Editing a nanobody against a GYD domain protein

The target, a GYD domain protein from the Terrabacteria group: MAKFLYHGRYTQAGFQGVVKEGFGAREAYIRTLAESVGGKVEAFYWAYGQDDVIVLVDAEPSAAAAISLSVNQSGSVQLSTTALLTAAEMDEARTRLPDYRAPGA

The starting nanobody, numbered sequentially along its chain: QVQLQESGGGLVQAGGSLRLSCAASGYTISSYYMGWYRQAPGKEREFVAAIFPDGSTIYADSVKGRFTISRDNAKNTVYLQMNSLKPEDTAVYYCAAHEATYSTSYEYWGQGTQVTVSS

The two are predicted to dock like this:
């Protein structure tokens, strides 16, 4: 299990569909979709900004990719996905820093 | 007040079929999200299938192509047709319901029905 941040922007037609269906109904559908691939929605919010919806999901990486692939193929919403790390995971990473040469250095 | 009652569980040989029923009382289910979950001994409860008011369905990967969820609004009943059953399908199966206009979680659960698939 890993943690993923989804954020999406609906097309005009996609958002009209959400308004018609209801925001609660759309959220329930998305929570069930995550469950269908073994994932779990940790947080779900509608947003008034650059994105229209923000969802935090616990899932196996392939399951998270499956959600992104299925949703993006629909054409109703453009969904971006960011894999997240905990502080503990980042502390592990900082013990393993390789030597890095910047380009042209 | 919504009450859900599962039935149709039992013992079946691998490769066989069973049909589970979930009868609702208290009001009509046509406006509810209806779902099936299952729990095997020592495991977490897991999603199996759902049917939405508009008739759309969602299935867990492990049951796609083998299980079918359906609803009969006149009988106020949801069904789970389970074909090509495998020993790993052995579990207690629960029916759940959530109001279509409400978003966060299933509010109503049945008592469960045992399905046992022998090899």
């Amino acid at each position: 299990m890993a943690k993923f941040l989804y954020h999406g922007r609906y097309t005009q037609a996609g958002f009209q569909g959400v308004v018609k269906e209801g925001f609660g109904a759309r959220e329930a559908y998305i929570r069930t979709l995550a469950e269908s691939v073994g994932g779990k929605v940790e947080a779900f919010y509608w947003a008034y900004g650059q994105d229209d919806v923000i969802v935090l999901v616990d899932a196996e990486p392939s399951a998270a990719a499956a959600i992104s692939l299925s949703v993006n193929q629909s054409g109703s919403v453009q969904l971006s996905t960011t894999a997240l790390l905990t502080a503990a995971e980042m502390d592990e990473a900082r013990t393993r820093l390789p030597d890095y040469r910047a380009p042209g250095a | 007040q919504v009450q859900l009652q599962e039935s149709g569980g039992g013992l079946v040989q691998a490769g066989g079929s069973l049909r589970l029923s979930c009868a609702a009382s208290g009001y009509t289910i046509s406006s509810y999200y209806m779902g099936w979950y299952r729990q095997a001994p020592g495991k977490e409860r897991e999603f199996v299938a759902a049917i939405f008011p508009d008739g759309s369905t969602i299935y867990a990967d492990s049951v796609k192509g083998r299980f079918t969820i359906s609803r009969d609004n006149a009988k106020n009943t949801v069904y789970l047709q389970m074909n090509s059953l495998k020993p790993e399908d052995t579990a207690v199966y629960y029916c759940a319901a959530h109001e279509a206009t409400y978003s966060t979680s299933y509010e109503y659960w049945g008592q469960g029905t045992q399905v046992t698939v022998s090899s």

All structures and effects on binding described here were predicted from computer models, not measured.

Round 1. When arginine in place of His98 and serine in place of Tyr102 were introduced into the nanobody's CDR3, predicted binding improved. His98 had only grazed target Ala28, whereas Arg98 hydrogen-bonded to target Thr32 and formed a salt bridge with Glu35. Position 102 had no steady contact either way, so the long, positive arginine was the likelier contributor, although it was not tested alone. This variant became the incumbent, the best design so far.

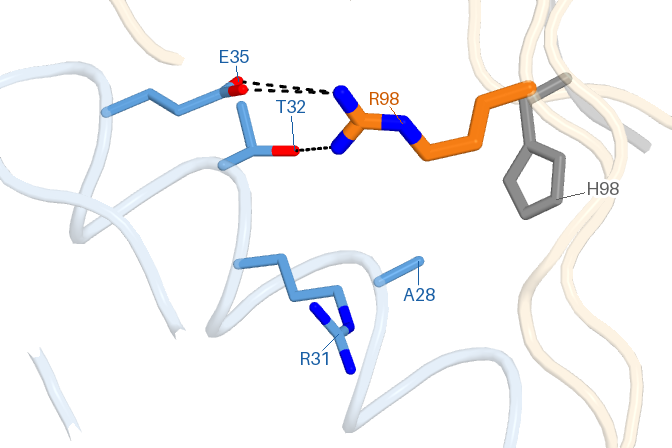
Arginine (orange) in place of His98 (gray), with target Ala28, Arg31, Thr32 and Glu35 (blue). The close-ups each come from a single predicted structure, whose polar contacts are dashed; the description keeps to bonds found in a majority of the models.

Round 2. The variant with glutamate in place of Tyr33, in CDR1, was assessed, and the computed verdict was neutral. The tyrosine had rested against target Ala25 and Ala28, while the glutamate lay against Thr32 and hydrogen-bonded to it. One set of contacts apparently paid for the other, and the incumbent stayed.

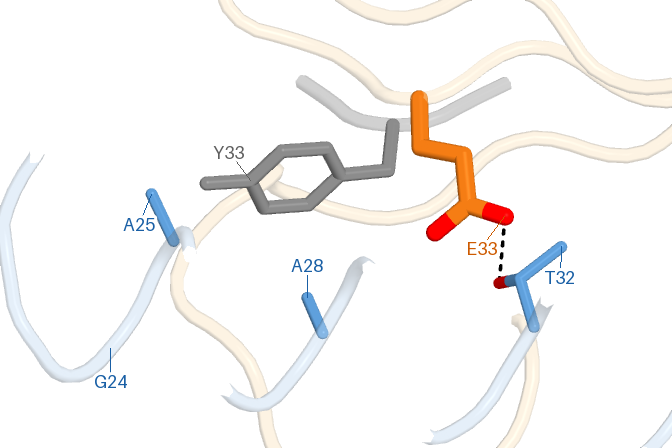
Glutamate in place of Tyr33, with target Gly24, Ala25, Ala28 and Thr32.

Round 3. Modelled here were isoleucine in place of Phe52 and glutamine in place of Ser56, both in CDR2, and they appeared to impair binding severely. Phe52 had packed against target Tyr29 and Thr32, but isoleucine scarcely reached Tyr29. Position 56 remained marginal. Losing the broad aromatic face probably cost more than a new contact between binder Tyr33 and target Tyr29 could repay. Neither edit was kept.

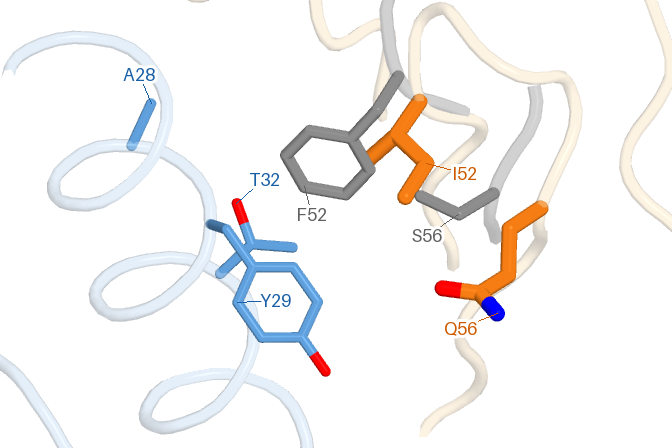
Isoleucine in place of Phe52 and glutamine in place of Ser56, with target Ala28, Tyr29 and Thr32.

Round 4. With arginine in place of Glu107, in CDR3, predicted recognition of the target was poorer than in the incumbent. This was despite a new salt bridge from Arg107 to target Glu35 and a backbone hydrogen bond between binder Ala100 and target Ala25. Binder Arg98 now sat near target Arg31, and repulsion between them may have outweighed those gains. The edit was set aside.

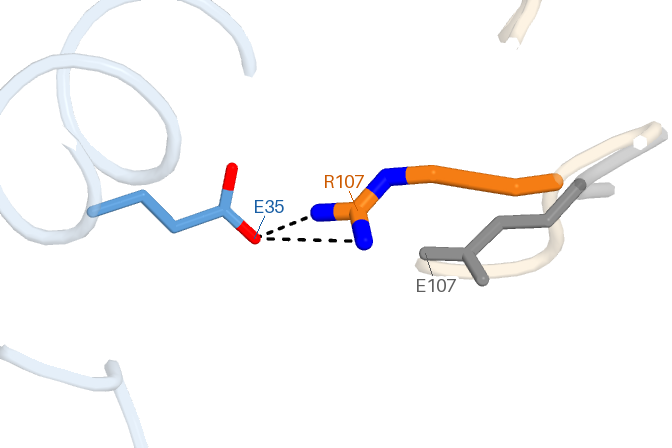
Arginine in place of Glu107, with target Glu35.

Round 5. For the variant with aspartate in place of Phe52 and phenylalanine in place of Ile58, predicted affinity fell sharply. The original CDR2 pair had covered target Tyr29 and Thr32, with Ile58 also reaching Leu33. The variant could not be placed reliably on the target and was dropped. A charge and a bulkier neighbour plausibly suited this largely nonpolar patch poorly.

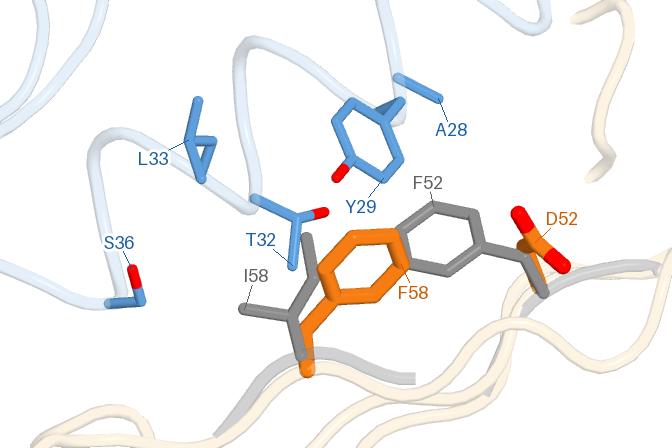
Aspartate in place of Phe52 and phenylalanine in place of Ile58, laid onto the earlier design's pose, with target Tyr29, Thr32 and Leu33.

Round 6. When phenylalanine in place of Tyr33 and asparagine in place of Ile58 were introduced, predicted binding declined steeply. No dependable binding arrangement emerged, and both edits were discarded. The first removed only a hydroxyl, while the second put a polar amide where isoleucine had met target Tyr29, Thr32 and Leu33. Chemistry made the second more suspect, but their effects were not separated.

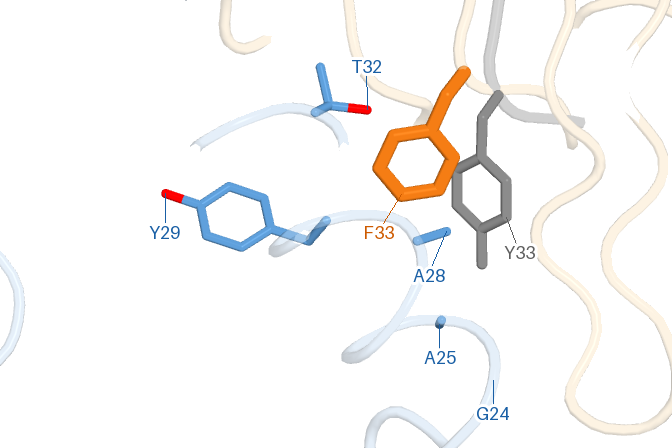
Phenylalanine in place of Tyr33, with target Ala25, Ala28, Tyr29 and Thr32.

Round 7. Glutamate in place of Tyr33 and arginine in place of Glu107 were assessed together, and the computed verdict was beneficial. Glu33 again gave up target Ala25 and Ala28 for packing and a hydrogen bond at Thr32. Arg107 bonded to both target Thr32 and Glu35, and binder Arg98 gained a hydrogen bond to the backbone of target Ala28, although framework Tyr37 lost its packing against target Glu35. Neither edit had helped alone, so perhaps the acidic Glu33 balanced and positioned the two arginines. The pair entered the incumbent.

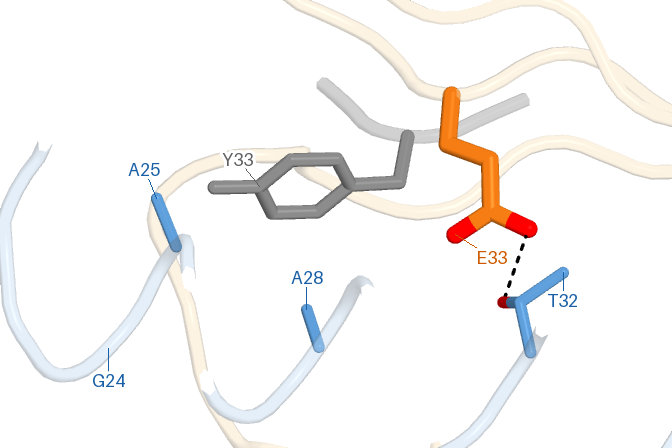
Glutamate in place of Tyr33, with target Gly24, Ala25, Ala28 and Thr32.

Round 8. This model carried lysine in place of Arg98 and glutamate in place of Ser103, which appeared to weaken binding. Lysine lost the hydrogen bonds to target Ala28 and Thr32, and position 103 no longer touched target Glu27, possibly because the two acids repelled each other. Binder Arg107 also lost its hydrogen bond and salt bridge. New packing by binder Tyr37 and Thr104 apparently could not compensate, and the incumbent stood.

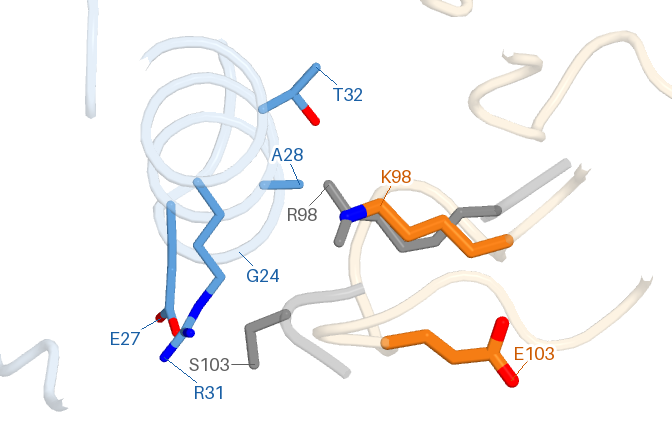
Lysine in place of Arg98 and glutamate in place of Ser103, with target Glu27, Ala28, Arg31 and Thr32.

Round 9. With aspartate in place of Glu99 and tyrosine in place of Ser102, predicted recognition about equalled that of the incumbent. Position 99 had no steady contact and position 102 only skimmed the target, which may explain this tolerance within CDR3. Binder Arg98 gained packing against target Ala28, and binder Ser103 a hydrogen bond to target Glu27, without clear benefit. The edits were not adopted.

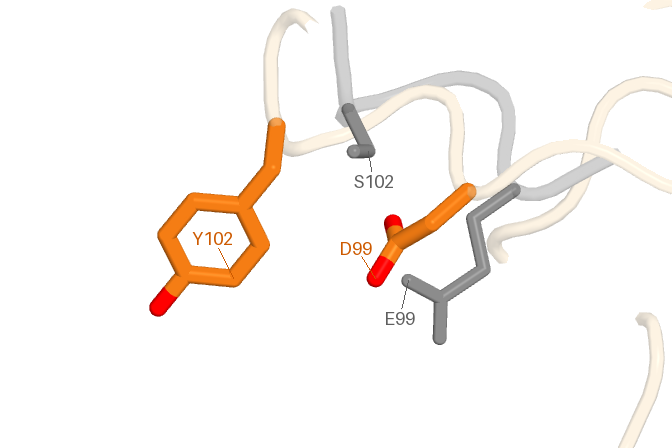
Aspartate in place of Glu99 and tyrosine in place of Ser102, with no target residue close enough to draw.

Round 10. For the variant with tyrosine in place of Glu33 and aspartate in place of Phe52, expected affinity dropped greatly. The edits removed a hydrogen-bond partner of target Thr32 and the ring that covered Tyr29, leaving no trustworthy pose. This rejected variant differed from that of round 4 only by Asp52, which pointed to that residue as the reason the pose was lost.

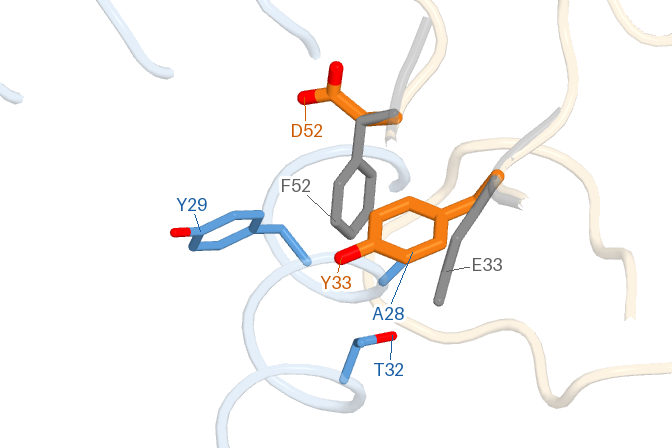
Tyrosine in place of Glu33 and aspartate in place of Phe52, laid onto the earlier design's pose, with target Ala28, Tyr29 and Thr32.

Round 11. When histidine in place of Ile58 and asparagine in place of Arg98 were introduced, predicted binding became far weaker. Histidine touched and hydrogen-bonded to target Tyr29 but gave up Thr32 and Leu33. Asparagine, probably too short, made neither of the arginine's hydrogen bonds, and binder Arg107 lost its own to target Thr32. Either edit could have been responsible, and neither was retained.

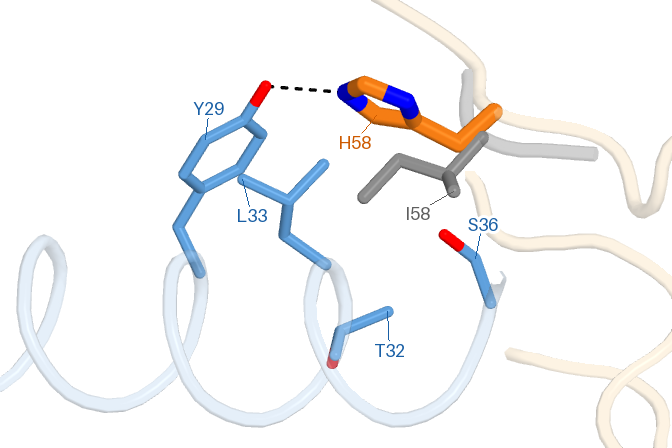
Histidine in place of Ile58, with target Tyr29, Thr32, Leu33 and Ser36.

Round 12. Valine in place of Ile58 and alanine in place of Tyr59 were assessed, and the computed verdict was detrimental. Valine, one carbon smaller, still met target Tyr29 and Leu33 but no longer Thr32, which also lost its hydrogen bond from binder Arg107. Position 59 only brushed target Ser36 in either form, though the tyrosine might have supported CDR2 itself. The incumbent was unchanged.

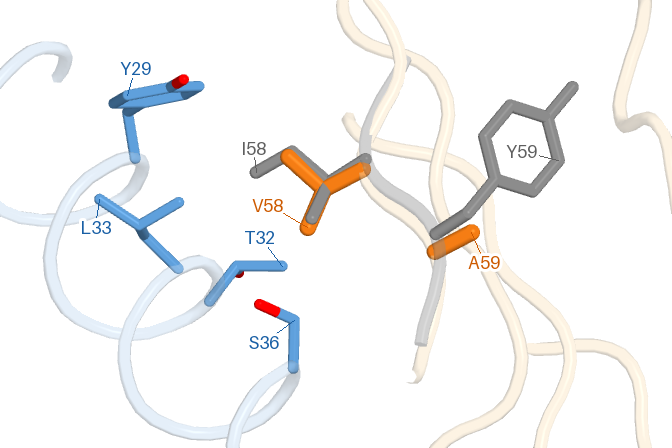
Valine in place of Ile58 and alanine in place of Tyr59, with target Tyr29, Thr32, Leu33 and Ser36.

Round 13. Modelled next were glutamine in place of Thr101 and histidine in place of Arg107, and they appeared to impair binding. Position 101 stayed at the fringe of the interface. Histidine, shorter than arginine and mostly uncharged, kept neither the hydrogen bond to target Thr32 nor the salt bridge with Glu35, the likeliest source of the decline. Both edits were dropped.

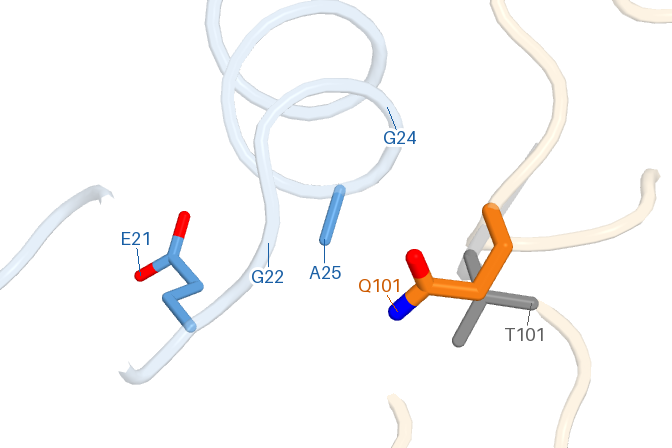
Glutamine in place of Thr101, with target Glu21, Gly22, Gly24 and Ala25.

Round 14. With proline in place of Phe52, predicted recognition was far poorer than in the incumbent. The variant had no convincing placement on the target and was rejected. Proline offers no aromatic face to target Tyr29 and Thr32, but it also constrains the backbone, so lost packing and a distorted CDR2 were both possible causes.

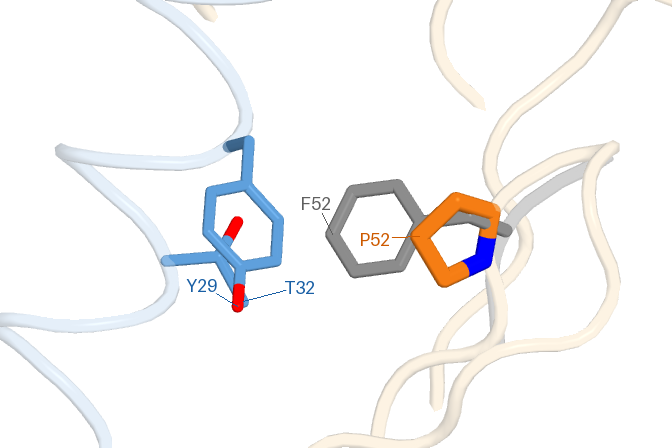
Proline in place of Phe52, with target Tyr29 and Thr32.

Round 15. For the variant with glutamine in place of Glu33, computed affinity declined. The amide kept the hydrogen bond to target Thr32 but not the packing, and binder Arg107 lost its links to target Thr32 and Glu35. New contacts from binder Tyr37 and Asp61 did not make up the difference. Because glutamine is similar in size but neutral, this suggested that the negative charge helped hold Arg107 in position. Glu33 stayed.

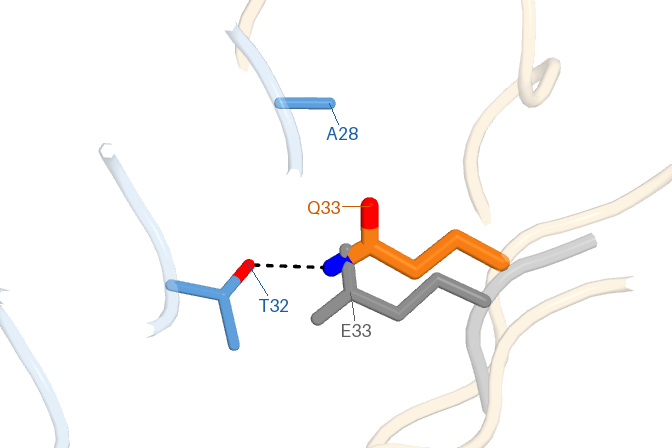
Glutamine in place of Glu33, with target Ala28 and Thr32.

Round 16. When leucine in place of Ala100 was introduced into CDR3, predicted binding improved. Alanine had made only glancing contact with target Gly24, Ala25 and Ala28, whereas leucine settled against Ala25. Binder Arg98 gained packing against target Ala28, while binder Ser103 lost its packing against target Glu27. The larger nonpolar side chain probably filled space above these small helix residues. This variant became the incumbent.

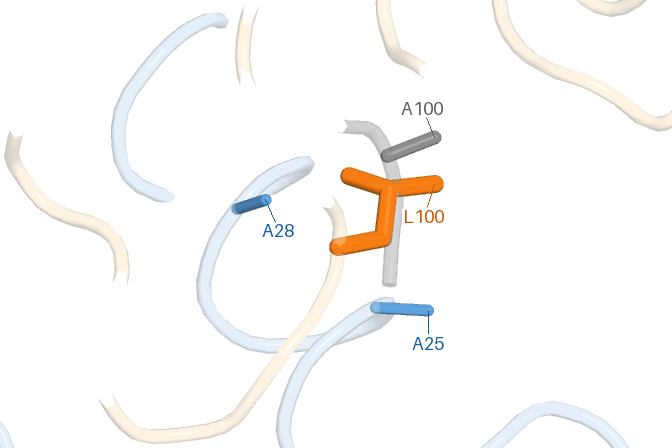
Leucine in place of Ala100, with target Ala25 and Ala28.

Round 17. Valine in place of Phe52 and histidine in place of Ser102 were assessed, and the computed verdict was strongly detrimental. Valine hardly reached target Tyr29 and no longer packed against Thr32, while position 102 lost only a faint contact with target Gly24. The missing ring was the more plausible cause, and the incumbent remained.

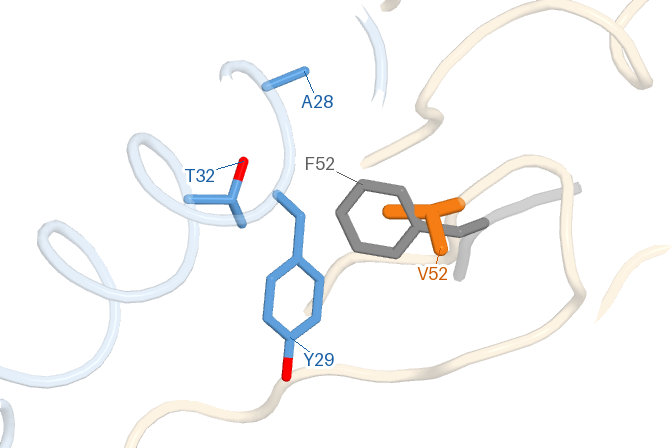
Valine in place of Phe52, with target Ala28, Tyr29 and Thr32.

Round 18. This model combined valine in place of Phe52 with tyrosine in place of Thr101, and binding appeared greatly impaired. Thr101 had merely grazed target Gly24, and no reliable pose showed what either new residue did. The valine shared with round 17 again suggested lost packing against target Tyr29 and Thr32. Neither edit was carried forward.

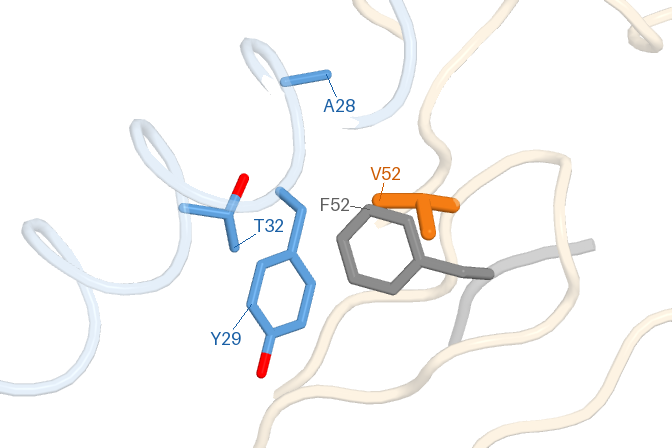
Valine in place of Phe52, with target Ala28, Tyr29 and Thr32.

The best design overall came from round 16 and carried Glu33, Arg98, Leu100, Ser102 and Arg107 as its changes from the start. Its interface was modelled with confidence, and its predicted binding was far better than that of the starting nanobody.

Its sequence: QVQLQESGGGLVQAGGSLRLSCAASGYTISSYEMGWYRQAPGKEREFVAAIFPDGSTIYADSVKGRFTISRDNAKNTVYLQMNSLKPEDTAVYYCAARELTSSTSYRYWGQGTQVTVSS

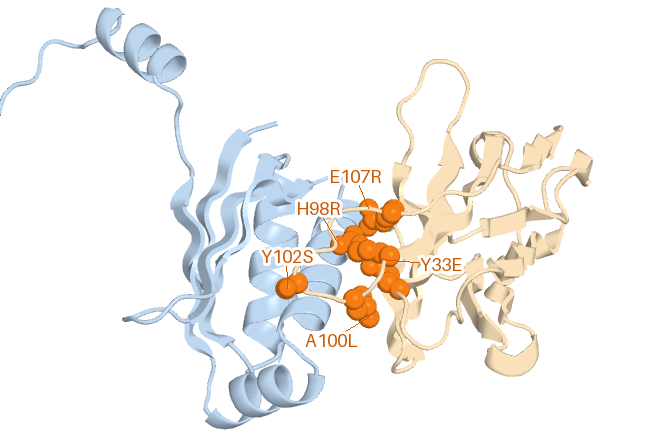
The whole final complex, with the target pale blue, the binder pale orange and the side chains that differ from the start as orange spheres.

On this helical site, the predictions favored nonpolar packing beside a network of charged side chains. The packing came from an aromatic ring at binder position 52 and isoleucine at 58, which together covered target Tyr29, Thr32 and Leu33, and from leucine at 100 against target Ala25. The network came from binder Glu33, Arg98 and Arg107, all hydrogen-bonded to target Thr32, with Arg107 also paired with target Glu35. Framework Tyr37 and Phe47 met target Glu35 too, but were never varied.

The predictions argued against smaller or charged residues at binder position 52, and every variant that replaced Ile58 or Arg98 fared worse, though always with a second edit present. They also favored keeping Glu33 and Arg107 together, since that arginine helped only with the acidic partner. Binder positions 99 and 102, with little or no target contact, seemed to allow more freedom.